Side-chain swaps in a nanobody against a tail fiber assembly protein

The nanobody covers a helical face of a tail fiber assembly protein from Enterobacteriaceae, together with adjoining loops and part of the C-terminal stretch. This surface mixes leucine, methionine, proline and aromatic side chains with polar ones such as glutamine.

Target sequence: MNTYKFSSNIFYPYALEQDYRAAGTWPDDGCDVSDAVYREFTAEPPPGKMRITGVDGMPAWQALPPLTKEQLVNLMEQQRQMLRSKADLEISWRQDAADAGMITEKEMAELALWKTYRVLVMRLDSSTVPKIIWPSLPETINN

Starting nanobody: QVQLVESGGGLVQPGRSLRLSCAASGYLFRSFAIAWYRQAPGKQRELVASIFPGGLTNYADSVKGRFTISRDNGKNTVYLQMNSLKPEDTAVYYCNVLGLNYWGQGTQVTVSS

Structure prediction before any mutation:
């Protein structure tokens, strides 16, 4: 039994076809697929593989080359800069509050945590990719 | 190897919920932040939510309070729980390593008015 339409790497359930058409999002092309195919290709992929639309229009697993060490270092540095920028922002206004004599007890504790976090982020060694252990913050001060 | 597979999209009525799943290869999951993005017809792709392995999360203002990003380390999976869905949330949703410029086909979320 074919219960889904697979189009452009997306599965569309036939049970909801009329609703998709009313919303203008039902695909014009694609292949009918079974529940078994849907379950296989929406479950956790095989290691080193990515779901694609195969040449026959059906889902298929394609091997991707691994990212190079240079690519991994570049990703790590991009993500480090995002965390650094976030920490700078959270520190800067809390430090301003302290300097103006307006900081609350909660904000002072948070300032100390953000400063520690920034130090740990900046000390991460990019040569350890892909094994990176990002520092944690308590849930109460994440954004 | 890059391993990110989106699932869980569908058609829902406004006010209902969906949970999207992003299965990642273990080395990317353990070491890098993963994010959900969305792209509505005629719009640019936008960051919806991100989560670092250390637990730090970020959300777009338009979804804050309604969407929750989380991770299951046992399954190398990142989830996007989408509550109180609105027609404006209709889009193709993509997961990716934050900052990586490879895009799959995503998973369609349609919120019918």
């Amino acid at each position: 039994m074919n219960t889904y339409k697979f189009s452009s790497n997306i599965f569309y359930p036939y049970a909801l076809e009329q609703d998709y058409r009313a919303a203008g999002t039902w695909p014009d092309d694609g292949c009918d697929v079974s529940d078994a195919v849907y379950r296989e290709f929406t479950a956790e992929p095989p290691p080193g593989k990515m779901r694609i639309t195969g040449v026959d229009g059906m889902p298929a697993w394609q091997a991707l080359p691994p990212l190079t060490k240079e690519q991994l270092v570049n990703l790590m540095e991009q993500q480090r800069q995002m965390l650094r920028s976030k920490a700078d922002l959270e520190i800067s206004w809390r430090q301003d509050a302290a300097d103006a004599g307006m900081i609350t007890e909660k904000e002072m504790a948070e300032l100390a945590l953000w400063k520690t976090y920034r130090v740990l982020v900046m000390r991460l060694d990019s040569s350890t990719v892909p094994k990176i252990i990002w520092p944690s913050l308590p849930e109460t001060i994440n954004n | 190897q890059v391993q990110l597979v989106e699932s869980g999209g569908g058609l829902v009525q406004p006010g209902r919920s969906l949970r999207l799943s992003c299965a990642a290869s273990g080395y990317l999951f353990r070491s890098f932040a993963i994010a959900w993005y969305r792209q509505a017809p005629g719009k640019q792709r936008e960051l919806v939510a991100s989560i670092f392995p250390g637990g730090l999360t970020n959300y777009a203002d338009s979804v804050k309070g309604r969407f929750t990003i989380s991770r299951d380390n046992g399954k190398n999976t990142v989830y996007l729980q989408m509550n109180s869905l609105k027609p404006e949330d209709t889009a193709v949703y993509y997961c990716n390593v934050l900052g990586l410029n490879y895009w799959g086909q995503g998973t369609q979320v349609t919120v019918s008015s």

All structures and effects on binding are computed rather than measured, and they may be mistaken. Residues are numbered sequentially along each chain, not by an antibody scheme. Each mutant carries one swap in the nanobody and is compared with the working design, the best so far.

The first mutant changes glycine 54 to glutamate in CDR2, where the glycine grazes target residues Trp134 to Leu137. It ranks level with the starting design, which is retained. Glu54 hydrogen-bonds to target Tyr117 and rests against Leu137, but these added contacts bring no evident advantage.

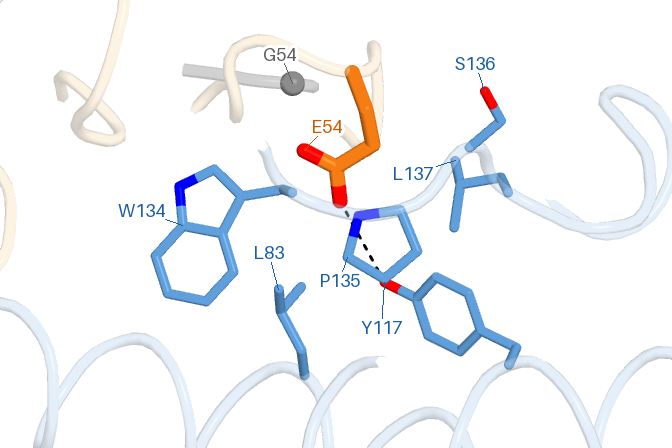
Glycine 54 to glutamate, with the old side chain in gray, the new in orange and target residues, including Tyr117 and Leu137, in blue. Dashes in these pictures mark polar contacts in a single prediction; the text goes by what most predictions agree on, which may be fewer bonds.

Alanine 33 to isoleucine alters a CDR1 residue whose backbone hydrogen-bonds to target Gln79. The mutant is expected to be a far weaker binder and is dropped. It cannot be placed on the target with confidence, so the idea that a bulky, branched side chain does not fit here is only an inference.

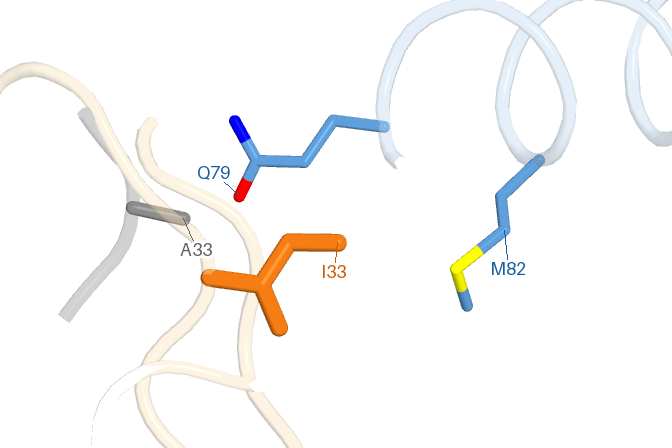
Alanine 33 to isoleucine, with target Gln79 and Met82.

Threonine 57 to isoleucine replaces a CDR2 residue in slight contact with target Asn142 and Asn143. The ranking hardly moves, and threonine stays. Ile57 finds no lasting partner on the target, which suggests that this side chain is peripheral.

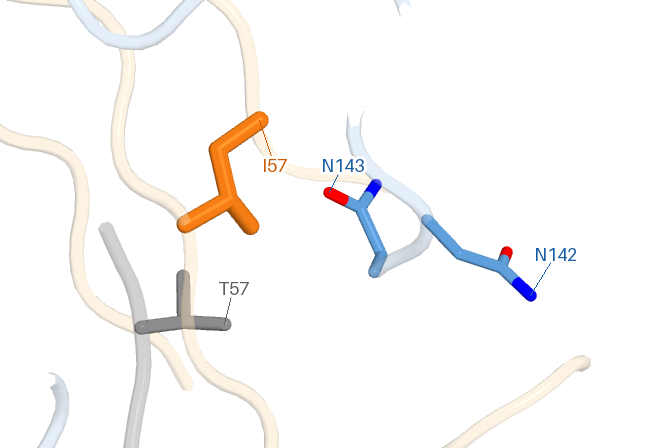
Threonine 57 to isoleucine, with target Asn142 and Asn143.

Phenylalanine 52 to valine changes a CDR2 side chain that lies against target Gln79, Leu83 and Trp134. This mutant ranks worse and is set aside. Valine keeps only the contact with Leu83, probably because it is too short to span the surface that the ring covers.

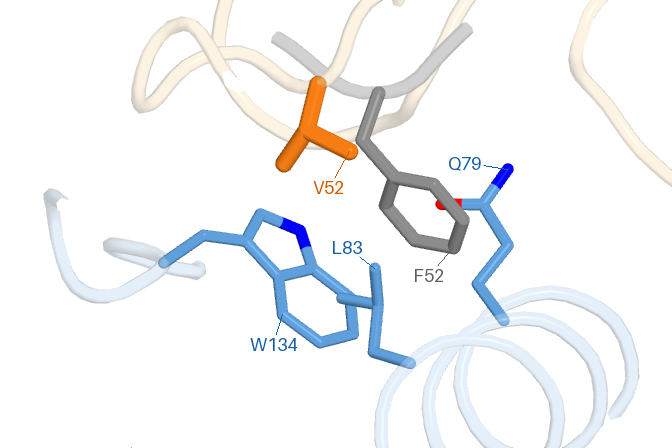
Phenylalanine 52 to valine, with target Gln79, Leu83 and Trp134.

Threonine 57 to methionine returns to the position that brushes target Asn142 and Asn143. Predicted binding is about the same, and the swap is not kept. Despite its length, methionine only skims the same asparagines.

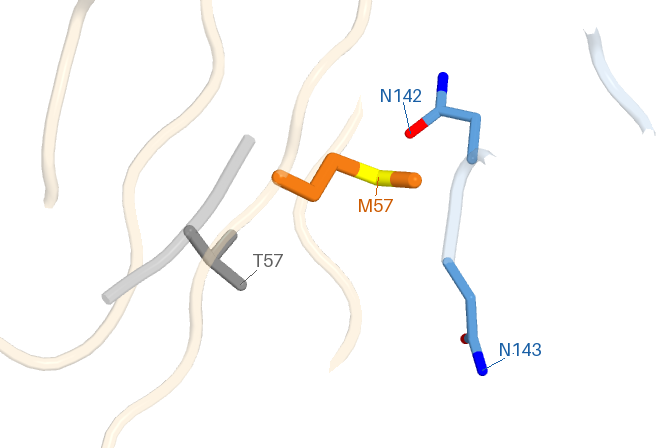
Threonine 57 to methionine, with target Asn142 and Asn143.

Tyrosine 59 to phenylalanine removes the hydroxyl from a CDR2 residue that just reaches target Asn143. The mutant ranks alongside the working design and does not replace it. Phe59 has no persistent target contact, so the hydroxyl seems dispensable. Elsewhere, nanobody Ser31 settles against target Pro130.

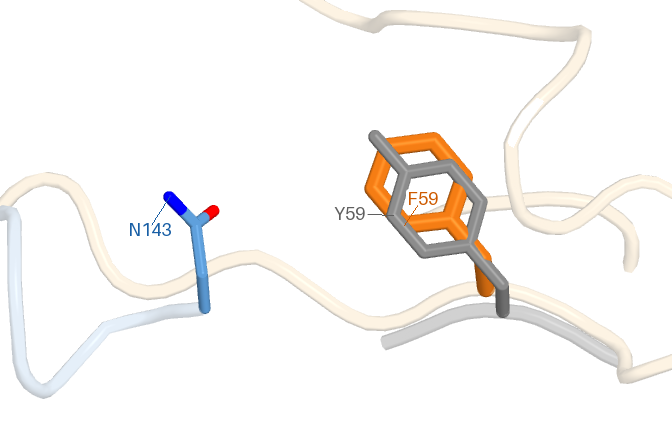
Tyrosine 59 to phenylalanine, with target Asn143.

Leucine 56 to phenylalanine changes a CDR2 residue loosely touching target Leu83, Trp114, Tyr117, Leu137 and the terminal asparagines. No clear change in rank results, so leucine remains. The ring presses against target Leu83, Lys86 and Leu137, and the contacts do not explain why this firmer packing yields no gain.

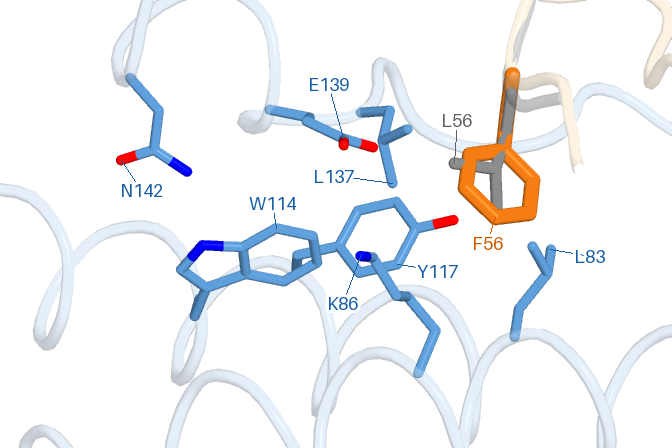
Leucine 56 to phenylalanine, with target residues including Leu83, Lys86 and Leu137.

Asparagine 58 to isoleucine replaces a polar CDR2 residue at the fringe of target Lys86 and Asn143. The mutant ranks better and becomes the working design. Ile58 lies against Lys86, and nanobody Leu56 now rests on target Tyr117. Lysine has a long hydrocarbon stem beneath its charge, which plausibly suits isoleucine better than a small amide.

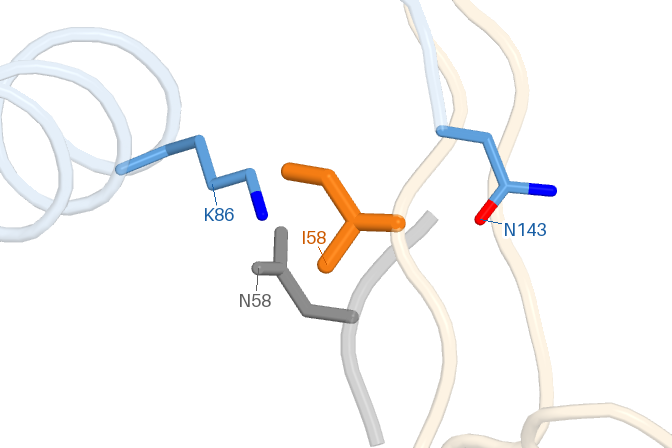
Asparagine 58 to isoleucine, with target Lys86 and Asn143.

With Ile58 in place, alanine 33 to valine revisits the residue whose backbone bonds to target Gln79. It ranks far worse, and alanine is retained. The bond survives and valine itself touches Gln79, but nanobody Phe52 loses its contact with that glutamine, and the nanobody's Gly54 backbone loses a hydrogen bond to target Ser136. Taken with the isoleucine result, this suggests that branched side chains here crowd the surrounding interface.

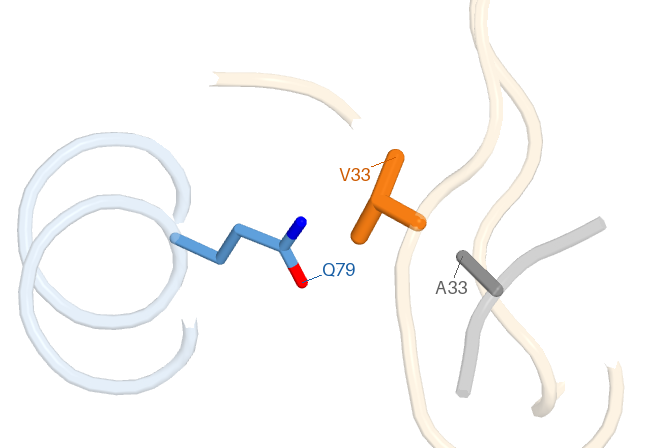
Alanine 33 to valine, with target Gln79.

Leucine 98 to asparagine alters a CDR3 residue that sits against target Gln79 and Met82 and hydrogen-bonds to Gln79 through its backbone. A much weaker binder is expected, and the swap is discarded. Asn98 keeps Met82 but loses both the bond and the packing at Gln79. Among other shifts, nanobody Phe32 and Phe52 part from target Ile132 and Trp134, respectively. The nonpolar leucine probably helps seat CDR3 on the helix.

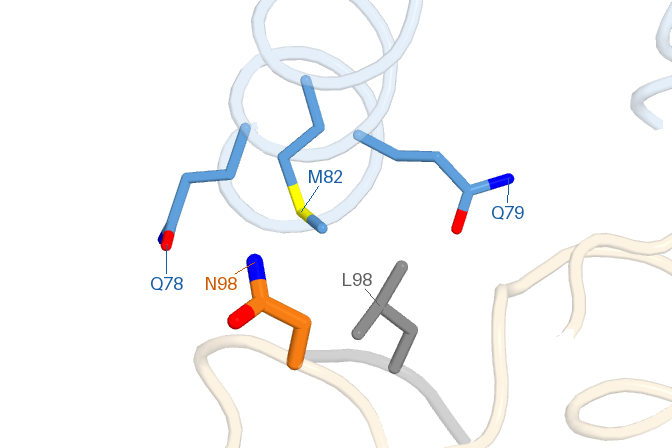
Leucine 98 to asparagine, with target Gln78, Gln79 and Met82.

Leucine 56 to phenylalanine is next made in the Ile58 design, where the leucine contacts target Leu83, Tyr117 and Asn142. This time the mutant ranks worse, and leucine again stays. The ring meets target Leu83, Lys86 and Leu137 as before, but Ile58 loses Lys86, and the backbone bond from nanobody Gly54 to target Ser136 disappears. Phe56 and Ile58 may compete for the lysine, which would explain why the same swap is harmless alongside Asn58.

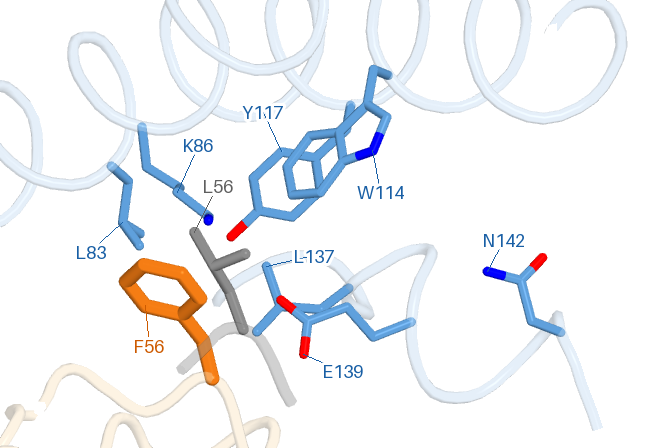
Leucine 56 to phenylalanine, with target residues including Leu83, Lys86, Tyr117 and Leu137.

Glycine 99 to phenylalanine adds a side chain in CDR3, where the glycine lightly touches target Leu75 and Gln78. This mutant is expected to be a stronger binder, and Phe99 joins Ile58 in the working design. The ring covers target Gln78, Gln79 and Met82, on neighboring turns of the helix. That added packing apparently outweighs the loss of backbone hydrogen bonds from nanobody Gly55 and Thr57 to target Asn142.

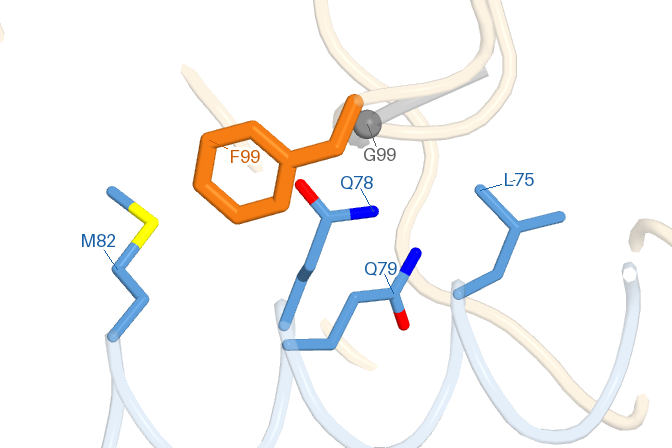
Glycine 99 to phenylalanine, with target Leu75, Gln78, Gln79 and Met82.

Serine 50 to glycine changes a CDR2 residue in marginal contact with target Met82. The result ranks worse and is not carried forward. Gly50 makes no stable target contact, and nanobody Ile58 again comes away from target Lys86. Serine may support the shape of CDR2 in a way that the more flexible glycine cannot.

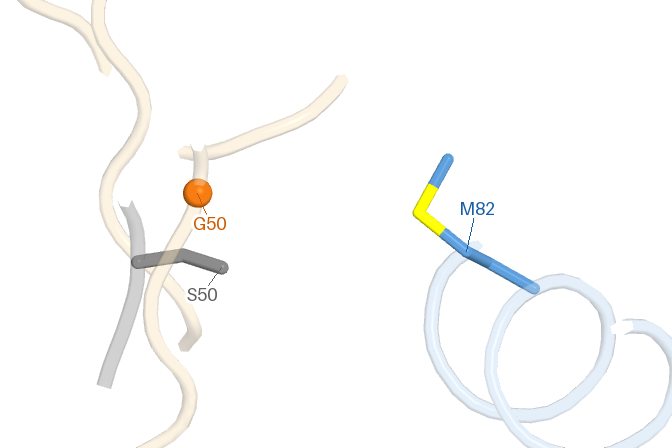
Serine 50 to glycine, with target Met82.

Threonine 57 to isoleucine is repeated in the current working design, where the threonine grazes target Asn143. Again the rank is essentially unchanged, and threonine is kept. Isoleucine only brushes target Asn142 and Asn143, consistent with a minor role for this side chain.

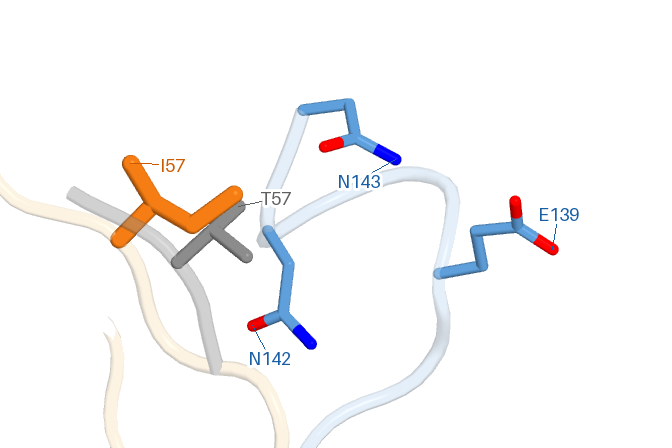
Threonine 57 to isoleucine, with target Glu139, Asn142 and Asn143.

Isoleucine 34 to methionine exchanges a CDR1 residue that has no regular contact with the target. The two designs rank about equally, so the working design stands. Methionine also stays off the target, and although the backbone of nanobody Gly55 regains its bond to target Asn142, that bond seems to count for little.

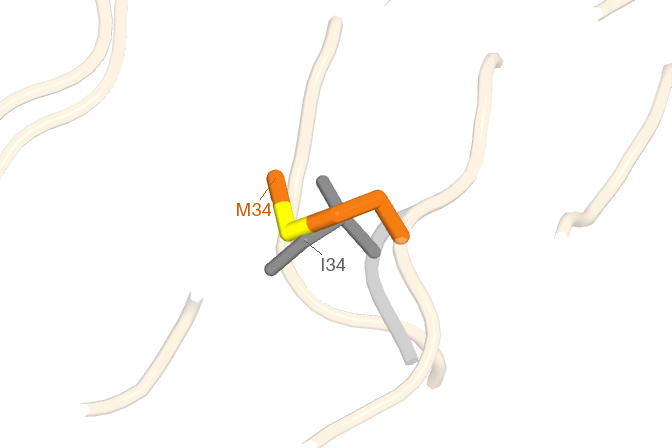
Isoleucine 34 to methionine, with no target residue near enough to be drawn.

Tyrosine 27 to leucine replaces a CDR1 ring that rests on target Pro130. Expected binding is similar, and tyrosine remains. Leu27 scarcely reaches the proline, but nanobody Leu28 gains contact with target Leu72, and hydrogen bonds form from nanobody Gln3 to the target's Pro46 backbone and from the nanobody's Gly55 backbone to target Asn142. These gains may offset the lost packing.

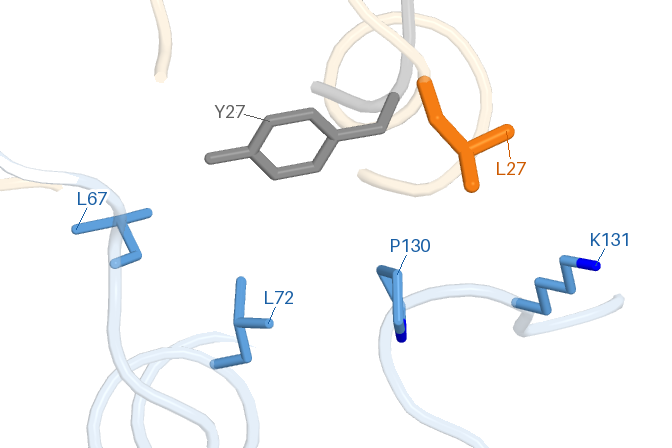
Tyrosine 27 to leucine, with target Leu67, Leu72, Pro130 and Lys131.

Phenylalanine 52 to glutamine changes the CDR2 residue that now contacts target Gln79, Met82, Leu83 and Trp134. The mutant ranks far worse and is rejected. Like valine, glutamine holds only Leu83. Nanobody Ile58 also loses target Lys86, although nanobody Leu56 picks up target Leu137. Both replacements point to a need for a broad, nonpolar side chain at position 52.

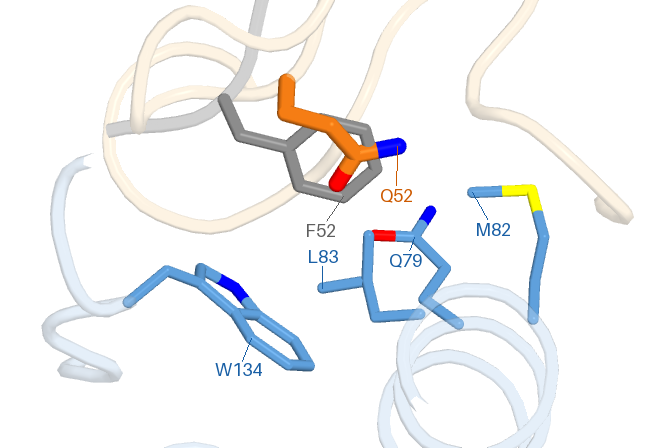
Phenylalanine 52 to glutamine, with target Gln79, Met82, Leu83 and Trp134.

The best design overall combines asparagine 58 to isoleucine with glycine 99 to phenylalanine. It ranks far better than the starting nanobody, and its interface is predicted with moderate confidence.

Final nanobody: QVQLVESGGGLVQPGRSLRLSCAASGYLFRSFAIAWYRQAPGKQRELVASIFPGGLTIYADSVKGRFTISRDNGKNTVYLQMNSLKPEDTAVYYCNVLFLNYWGQGTQVTVSS

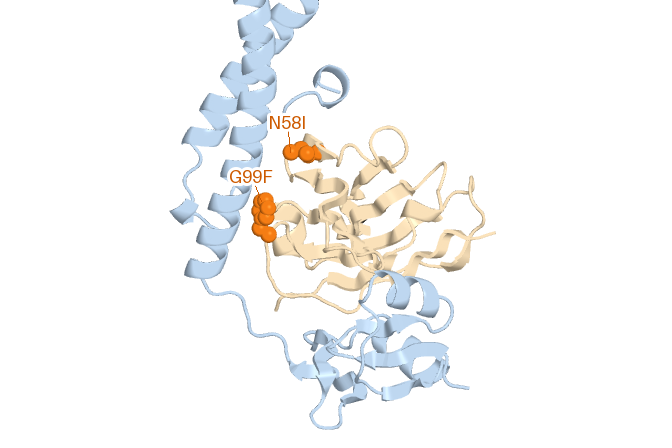
The whole final complex, with the target in pale blue, the nanobody in pale orange and its changed side chains, Ile58 and Phe99, as orange spheres.

The predictions favor a binder that lays nonpolar side chains along the target helix from Leu72 to Lys86 while keeping backbone hydrogen bonds from nanobody positions 33 and 98 to target Gln79. Among the residues compared, they prefer a small alanine at 33, leucine at 98, an aromatic ring at 52 bridging the helix and target Trp134, another ring at 99 over target Gln78 and Met82, and isoleucine at 58 against target Lys86. Nanobody Ser31 and Phe32 also carry the modelled interface, through hydrogen bonds and nonpolar packing respectively, although neither is varied here.

The predictions disfavor branched side chains at 33, a short or polar replacement at 52, asparagine at 98, glycine at 50, and phenylalanine at 56 once Ile58 is present. The swaps made at 27, 34, 54, 57 and 59 matter little. Predicted gains come from extending nonpolar contact along the helix without displacing the neighbors already resting on it.